# A helical minibinder against adenylate isopentenyltransferase

The binder covered a patch of helices and connecting loops on adenylate isopentenyltransferase from flowering plants (Mesangiospermae). This surface mixed aromatic rings, acidic side chains and exposed backbone. All structures and changes in binding described here were predicted, not measured.

Target sequence: MEQSRHKNRKEKLVVILGATGAGKSKLSVDLATRFSSEIINSDKIQVYQGLEITTNQITIQDRHGVPHHLLGYLRHDDTELTPGDFRLTAANTVSDITSRGKLPIIAGGSNSFIHALLTEHYNPKIDPFSSESRISKSLRYDCCFIWVDVSETVLFEYLVKRVDEMMDSGMFEELSGFYDPVKFNKTRFGIRKAIGVPEFDEYFKTVEKREFDKTAYDKAVDDIKENTLRLAKRQIRKIEKLRDAGWEIKRVDATTSFKAVLMSFEGRRRREIWEMDVLEPSVKIVNRFLVKD

Starting binder, 84 residues: MTLEEEKEYLIKQREKIIREIEEYEKRKKEVEDIIKSGSLSEKERKDLKLFLRLYLNFKILKLKRALRKTEEKIEDVEKELKKQ

Here is the predicted structure of the unmutated complex.
Amino acid sequence: MEQSRHKNRKEKLVVILGATGAGKSKLSVDLATRFSSEIINSDKIQVYQGLEITTNQITIQDRHGVPHHLLGYLRHDDTELTPGDFRLTAANTVSDITSRGKLPIIAGGSNSFIHALLTEHYNPKIDPFSSESRISKSLRYDCCFIWVDVSETVLFEYLVKRVDEMMDSGMFEELSGFYDPVKFNKTRFGIRKAIGVPEFDEYFKTVEKREFDKTAYDKAVDDIKENTLRLAKRQIRKIEKLRDAGWEIKRVDATTSFKAVLMSFEGRRRREIWEMDVLEPSVKIVNRFLVKD
Amino acid sequence: MTLEEEKEYLIKQREKIIREIEEYEKRKKEVEDIIKSGSLSEKERKDLKLFLRLYLNFKILKLKRALRKTEEKIEDVEKELKKQ
């Protein structure tokens, strides 16, 4: 038992980075079951209630009893949550989890939220990811960064197929229930920025005025796919900028695991590949992190 | 417009919406029966299922939402009339 000092040591965090669809939630839950942990969501859209299918929010079943904080907790008609707002709220959540002897795991797709939480000195007037800015390597926490990476070609094939599956599995119905023609499209904030909403606003406007038009539906789906791929690219570039700035990011390669999904491998075999290539390397990284002083 | 006049207007709007729902529900039933008939190619059946899901169900959803909003407005006006 270490009782020699109660100094102001930085609280320890695990931070899971990765593009949309790359397996951040899966890894975060897997790690939380190995290391008595609780998850803090850092996806700026998933903080809002609603559109759980459209935003591919982790289901209650897939949480496996792991507490998830800052997930679906804001009403969607609230003002937009800024990175500075997230810094404050998430910092309080980190303190709460740590005070209960648990390890906070940060997982979500919004690198501006992650940066705002973790940087020692946050300036809300500066976009740290602009070409004119320099990202500081000075952090307010002791962080273990794990990047779940998938090769671009494999990830993109997976994302395109996932959109089609989501559309057939309730996403269209969710979007149709969310559609509100009174709300303006001129300026979007909060949950209305979710991929799927602007694209299907156009479809729903069309079918309000005319008979069914499958071409309008197909265009909305194609736009969702394009915008999802653009999001994934932006997320990868931001992770690279964080690493180039001196953030010590450990990469785990999930490419073979995603190939196995695309090739429809048996579930047991897919789990084995994920465990070998992604989970076990991540467990080793976290173990080393937790034993260091 | 008086509260009584507003109430009568809203009741007429509610009745109009109900009739539109009934018309779309009837069309939906007709499409469902055609899909079950077994006289369609696979492509024709798929196309009708998409029409049902993507258009008819959406139209009915929109009308039911409008009905709920109209009924809420009627309740609000009735509460104001009771204060008189």
């Amino acid at each position: 038992m270490e009782q020699s000092r109660h100094k102001n040591r930085k609280e320890k965090l695990v931070v899971i980075l990765g593009a949309t669809g790359a397996g951040k939630s899966k890894l975060s839950v897997d790690l939380a079951t190995r290391f008595s942990s609780e998850i803090i969501n850092s996806d700026k859209i998933q903080v809002y209630q609603g559109l759980e299918i459209t935003t591919n929010q982790i289901t209650i079943q897939d949480r496996h009893g792991v507490p998830h904080h800052l997930l679906g907790y804001l009403r969607h008609d609230d003002t937009e949550l800024t990175p500075g707002d997230f810094r404050l709220t998430a910092a309080n959540t980190v303190s709460d989890i740590t005070s209960r002897g648990k390890l906070p795991i940060i997982a979500g797709g919004s690198n501006s939220f992650i940066h705002a939480l973790l940087t020692e000195h946050y300036n809300p007037k500066i976009d740290p990811f602009s070409s004119e800015s320099r990202i500081s390597k000075s952090l307010r926490y002791d962080c273990c960064f794990i990047w779940v990476d998938v090769s671009e070609t494999v990830l993109f094939e997976y994302l395109v197929k996932r959109v089609d599956e989501m559309m057939d599995s309730g996403m269209f119905e969710e979007l149709s229930g969310f559609y509100d023609p009174v709300k303006f499209n001129k300026t979007r904030f909060g949950i209305r920025k979710a991929i799927g909403v602007p694209e299907f606003d156009e479809y729903f406007k069309t079918v309000e005025k005319r008979e069914f038009d499958k071409t309008a539906y197909d265009k909305a789906v194609d736009d969702i796919k394009e915008n999802t791929l653009r999001l994934a690219k932006r997320q990868i570039r931001k992770i690279e900028k964080l690493r180039d700035a001196g953030w010590e990011i450990k990469r785990v390669d999930a490419t073979t695991s995603f190939k196995a999904v695309l090739m429809s491998f048996e579930g047991r075999r897919r789990r084995e590949i994920w465990e070998m290539d992604v989970l076990e390397p991540s467990v080793k990284i976290v173990n080393r992190f937790l034993v260091k002083d | 417009m008086t509260l009584e006049e507003e109430k009568e207007y809203l009741i007429k709007q509610r009745e109009k919406i109900i009739r539109e729902i009934e018309e779309y529900e009837k069309r939906k039933k007709e499409v469902e029966d055609i899909i079950k008939s077994g006289s369609l190619s696979e492509k024709e059946r798929k196309d009708l299922k998409l029409f049902l899901r993507l258009y008819l169900n959406f139209k009915i959803l929109k009308l039911k939402r409008a009905l709920r909003k109209t009924e809420e407005k009627i309740e609000d006006v009735e509460k104001e009339l009771k204060k008189q």

The binder met the target with its second helix, from L50 to R65. Each candidate was built on the running best and compared with it.

## 1. K62V

Binder K62 originally lay against target E208. The K62V change was predicted to help binding, and it was carried forward.

Valine only grazed E208, and binder R65 lost its hydrogen bond to the backbone of target S176. A compact side chain may have fitted better here, but the contacts did not explain the gain.

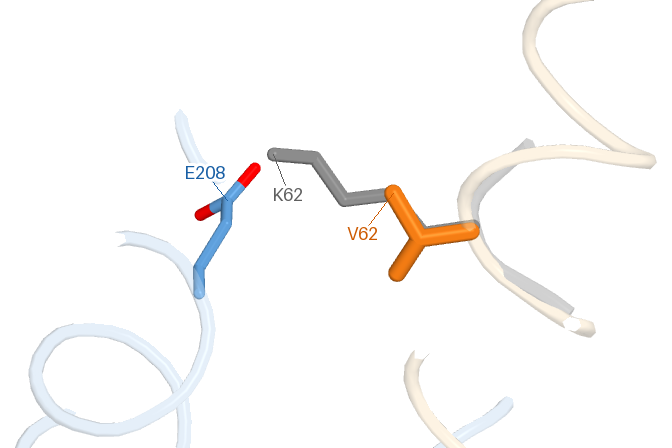
K62V beside target E208, with the old side chain in gray, the new one in orange and the target in blue. In every panel, a dashed line is a polar contact in that particular model; a bond that most other predictions lack is treated as absent in the text.

## 2. A66K/K69Y

Neither A66 nor K69, farther along the binder's helix, had a steady target contact. The model said A66K/K69Y strengthened the interface, and both mutations were kept.

K66 lay against target P181 and formed a salt bridge with E208, while Y69 reached target V182. Binder V62 settled against target Y179, P181 and E208, although binder R53 lost its salt bridge to target D168. Extending the interface along the target loop probably helped, but neither mutation was tested alone.

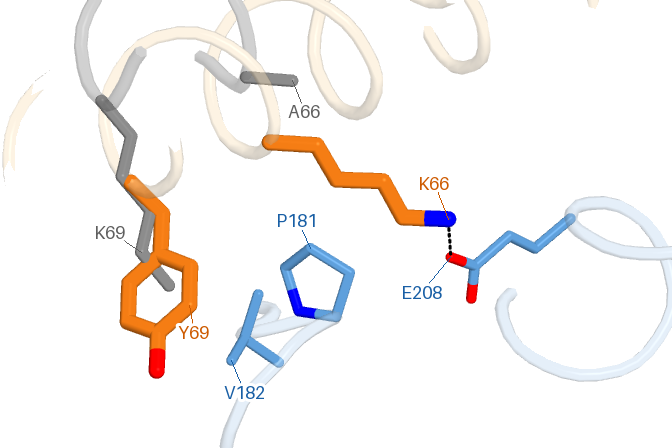
A66K/K69Y with target P181, V182 and E208.

## 3. L50Y/F51Y/Y69F

Binder L50 brushed target F212 and K214, F51 rested on target F212, and Y69 on target V182. Status of L50Y/F51Y/Y69F: predicted affinity diminished versus the running best, so the candidate was dropped.

Y50 met target K214, and Y51 kept target F212 while adding a hydrogen bond to E211. However, F69 had no steady contact and binder V62 lost its packing. Losses at that end of the helix may have outweighed gains at the other.

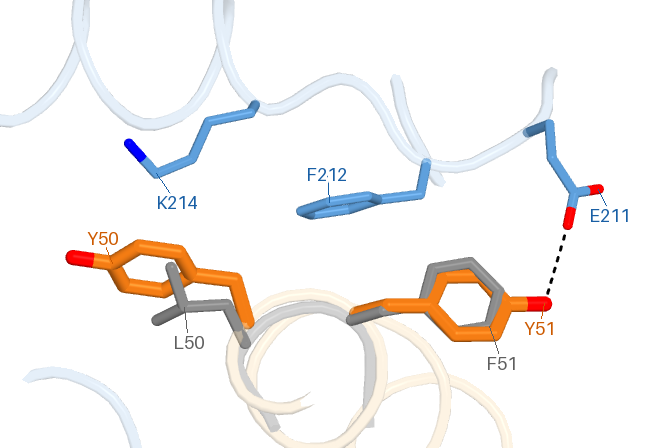
L50Y and F51Y with target E211, F212 and K214.

## 4. R65K

Binder R65 hydrogen-bonded to the backbone of target G177 and Y179 and touched G177 and P181. The R65K change helped predicted binding and joined the running best.

Lysine kept those hydrogen bonds and the P181 contact, and also bonded to the backbone of target S176. Its compact charged tip plausibly fitted among the backbone carbonyls better than arginine's broad, flat one.

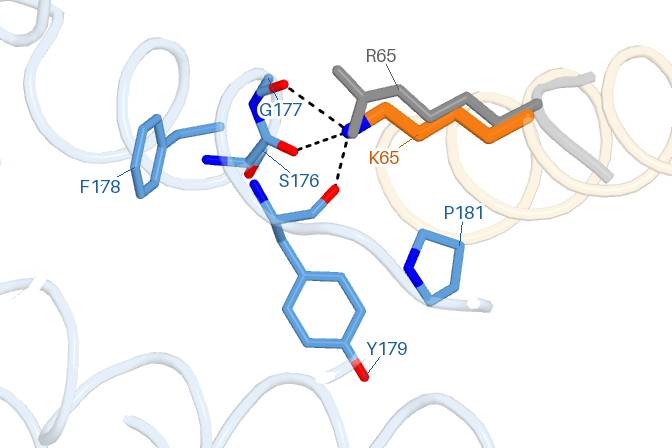
R65K with target S176, G177, F178, Y179 and P181.

## 5. L54H

Binder L54 sat among target F172, F212 and Y217, its backbone hydrogen-bonded to target Y203. The model said L54H greatly weakened the interface, so leucine stayed.

Histidine kept the same partners, so lost contacts were not the explanation. The likely cost was burying a polar ring in an aromatic pocket suited to a hydrocarbon side chain.

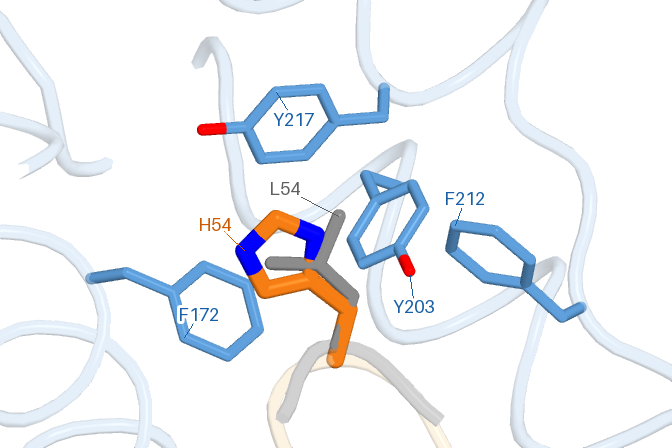
L54H among target F172, Y203, F212 and Y217.

## 6. F51Y/R53Y/V62W

Binder F51 touched target F212, while R53 bonded to the backbone of target M167 and paired with E173. Binder V62 lay against target Y179, P181 and E208. Status of F51Y/R53Y/V62W: predicted affinity fell far below the running best, and none was kept.

The model could not place this binder reliably, leaving its contacts unknown. Losing arginine's charge or crowding position 62 could have been responsible, but the effects were not separable.

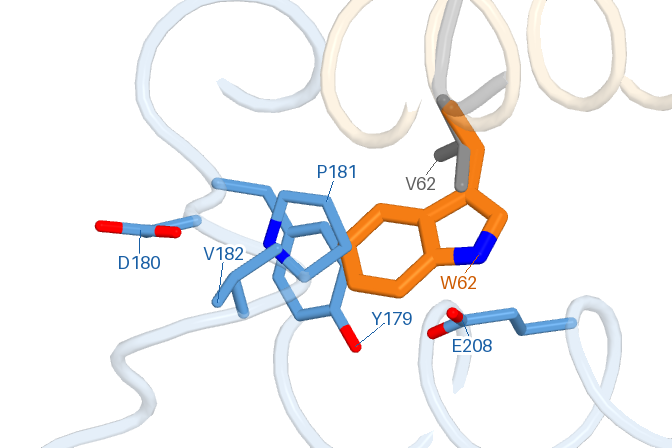
V62W, laid onto the earlier design's pose, with target Y179, D180, P181, V182 and E208.

## 7. F51M/L54F

Binder F51 and L54 shared target F212, with L54 also meeting target F172 and Y217. The F51M/L54F change was predicted to hurt binding badly and was discarded.

M51 still touched F212, whereas F54 lost it while keeping F172 and Y217. The larger, rigid ring may have fitted the pocket poorly, though methionine could have shared the blame.

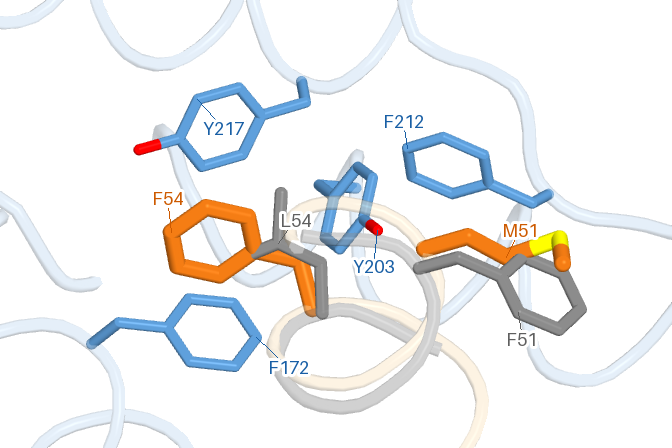
F51M/L54F with target F172, Y203, F212 and Y217.

## 8. Y55N/Y69F

Binder Y55 lay across target V207, E211 and F212, and Y69 touched target V182. According to the model, Y55N/Y69F weakened the interface severely, so both tyrosines stayed.

N55 hydrogen-bonded to E211 and the F212 backbone but no longer reached V207, while F69 kept V182. Binder K59 switched its backbone partner from target E208 to R210. The new hydrogen bonds perhaps failed to replace the broad packing of Y55, although that mutation was not isolated.

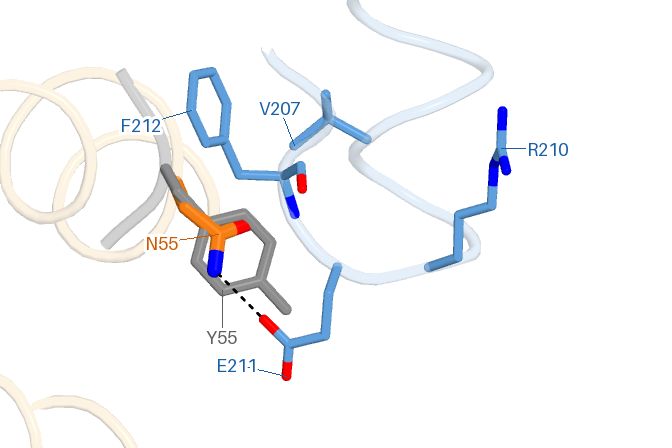
Y55N with target V207, R210, E211 and F212.

## 9. V62F

Binder V62 was nestled against target Y179, P181 and E208. Status of V62F: computed affinity dropped sharply versus the running best, and valine remained.

No trustworthy bound arrangement emerged. The space was probably too tight for an aromatic ring, a reading that also fitted the candidate containing V62W.

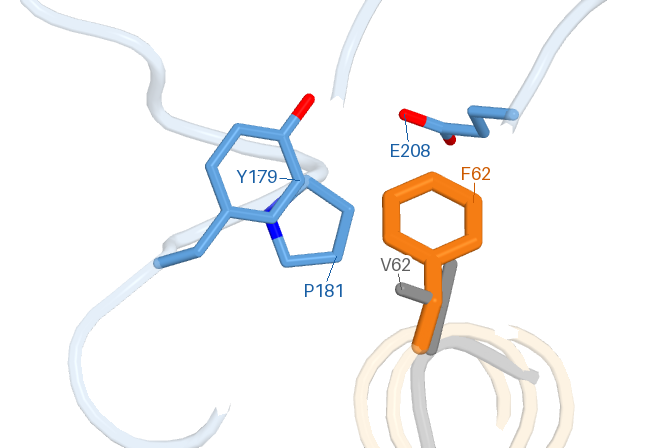
V62F, laid onto the earlier design's pose, with target Y179, P181 and E208.

## 10. K59R

Binder K59 donated a hydrogen bond to the backbone of target E208. The K59R change was about neutral for predicted binding, and the running best kept lysine.

Arginine preserved that bond and added some packing against E208. Either long, positive side chain seemed able to do the job.

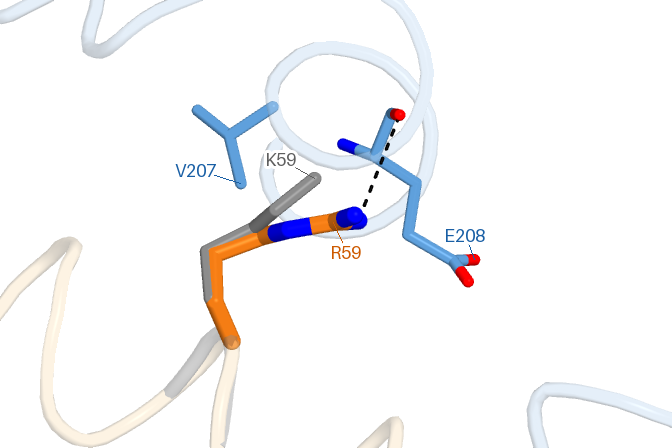
K59R with target V207 and E208.

## 11. L54F/Y55E

Binder L54 occupied the aromatic pocket, and Y55 covered target V207, E211 and F212. The model said L54F/Y55E left the interface much weaker, and the pair was set aside.

F54 touched all three pocket rings but lost the backbone hydrogen bond to target Y203. E55 bonded to the F212 backbone and gave up V207, while binder F51 lost F212. Extra bulk at 54 and an acid against target E211 were both plausible causes.

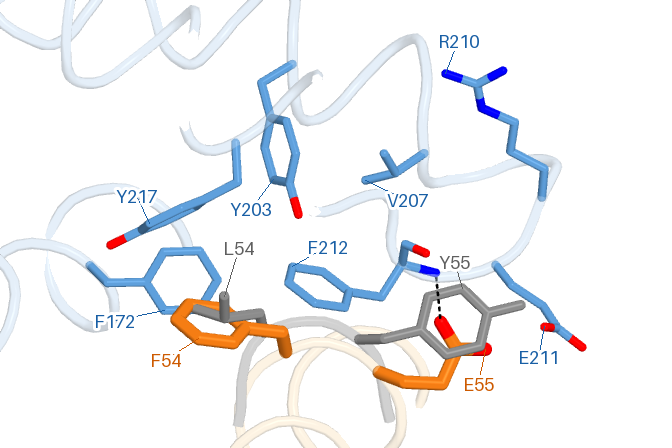
L54F/Y55E with target F172, Y203, V207, E211, F212 and Y217.

## 12. L40V/L50M/F51K

L40, in the binder's loop, had no steady target contact. Binder L50 skimmed target F212 and K214, and F51 leaned on F212. Status of L40V/L50M/F51K: predicted affinity improved over the running best, and all three were adopted.

V40 still made no steady contact, M50 packed more fully against F212 and K214, and K51 retained F212. Methionine's flexible reach and a positive charge near target E211 may both have contributed, but no single mutation could be credited.

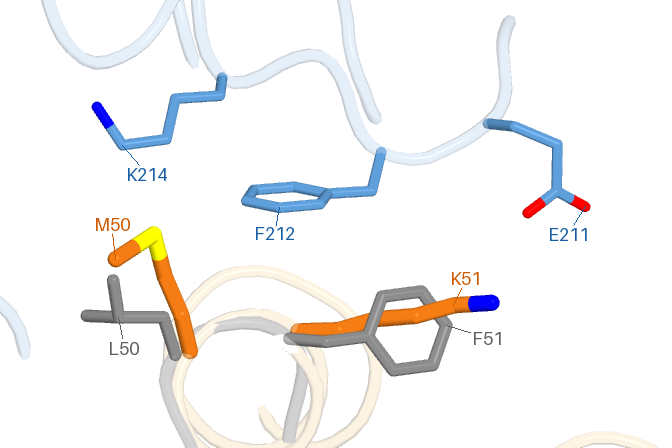
L50M and F51K with target E211, F212 and K214.

## 13. D33E/S39K/L54H

Binder D33, in the first helix, and S39, in the loop, lacked steady target contacts, while L54 filled the aromatic pocket. The D33E/S39K/L54H change was predicted to hurt binding heavily and was rejected.

E33 and K39 gained no partners, H54 kept those of leucine, and binder M50 gained target Y217. Given the earlier result for L54H alone, histidine was the likeliest cause.

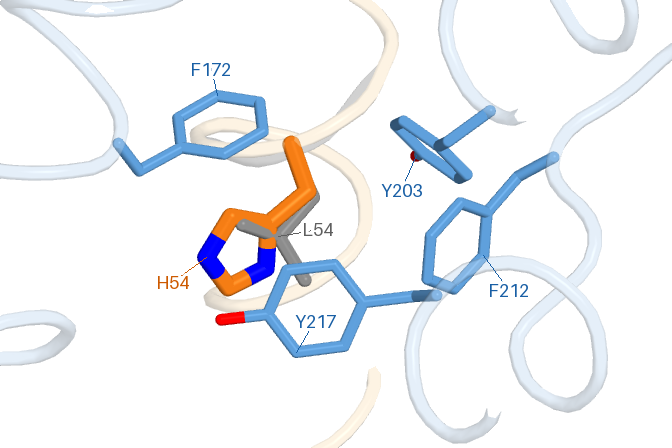
L54H with target F172, Y203, F212 and Y217.

## 14. K51D

Binder K51 rested against target F212. The model said K51D weakened the interface by a wide margin, so lysine was retained.

Aspartate scarcely reached F212, and binder F58 lost contact with target E208. The short, acidic side chain probably sacrificed packing and was repelled by nearby target E211.

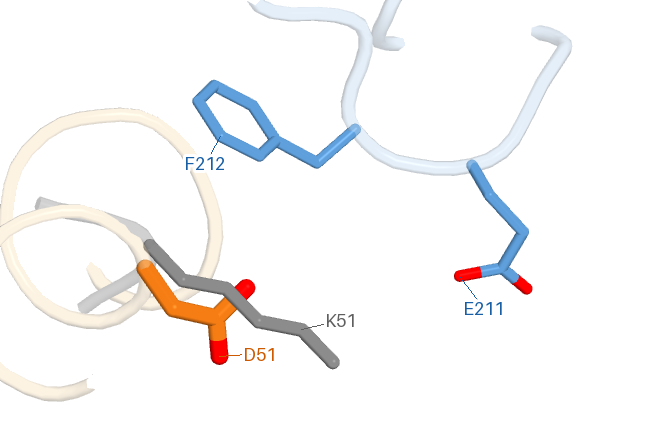
K51D with target E211 and F212.

## 15. L54H

Binder L54, now accompanied by M50 and K51, still contacted target F172, F212 and Y217. Status of L54H: modelled affinity was greatly diminished versus the running best, which stood unchanged.

H54 gained a hydrogen bond to Y217 but lost F212. That bond apparently did not repay the cost of burying a polar ring. Histidine alone was thus enough for a large predicted loss, without D33E or S39K.

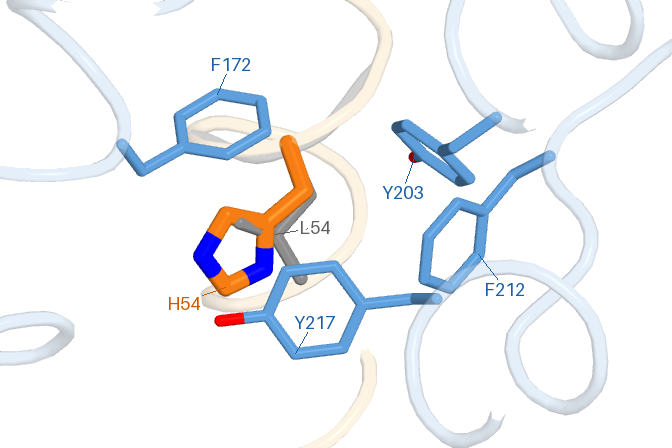
L54H beside target F172, Y203, F212 and Y217.

## The final design and what the target favored

Candidate 12 was the overall best, carrying L40V/L50M/F51K/K62V/R65K/A66K/K69Y. It was predicted to bind far better than the start, and its interface was modelled with confidence.

Final sequence: MTLEEEKEYLIKQREKIIREIEEYEKRKKEVEDIIKSGSVSEKERKDLKMKLRLYLNFKILVLKKKLRYTEEKIEDVEKELKKQ

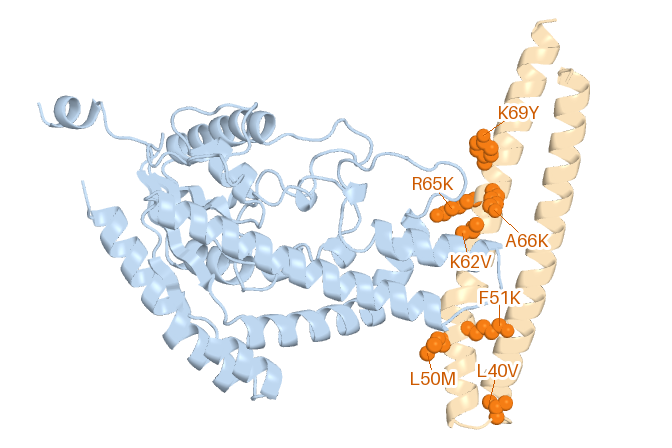
The final complex, with the target in pale blue, the binder in pale orange and side chains that differ from the start as orange spheres.

The predictions favored a helix with a closely fitted hydrophobic centre. Binder L54 suited the pocket of target F172, F212 and Y217, and binder Y55 covered target V207, E211 and F212. Binder F58, never varied, lay against target Y179, F204, V207 and E208. Compact valine did best at 62. Methionine at 50 and tyrosine at 69 extended the packing at either end, though each arrived with other mutations.

Around that centre, the predictions favored positive side chains facing the target's acids and backbone carbonyls: lysine at 65, lysine or arginine at 59, and, on less direct evidence, lysines at 51 and 66. Binder R27 and R53 formed salt bridges with target E211 and E173, respectively.

The clearest things to avoid, by these predictions, were histidine at 54, a large aromatic at 62 and aspartate at 51. Phenylalanine at 54 and replacements of R53 or Y55 also fared badly, but were tried only in combinations. Candidates that added a hydrogen bond while giving up hydrophobic packing were repeatedly predicted to bind less well.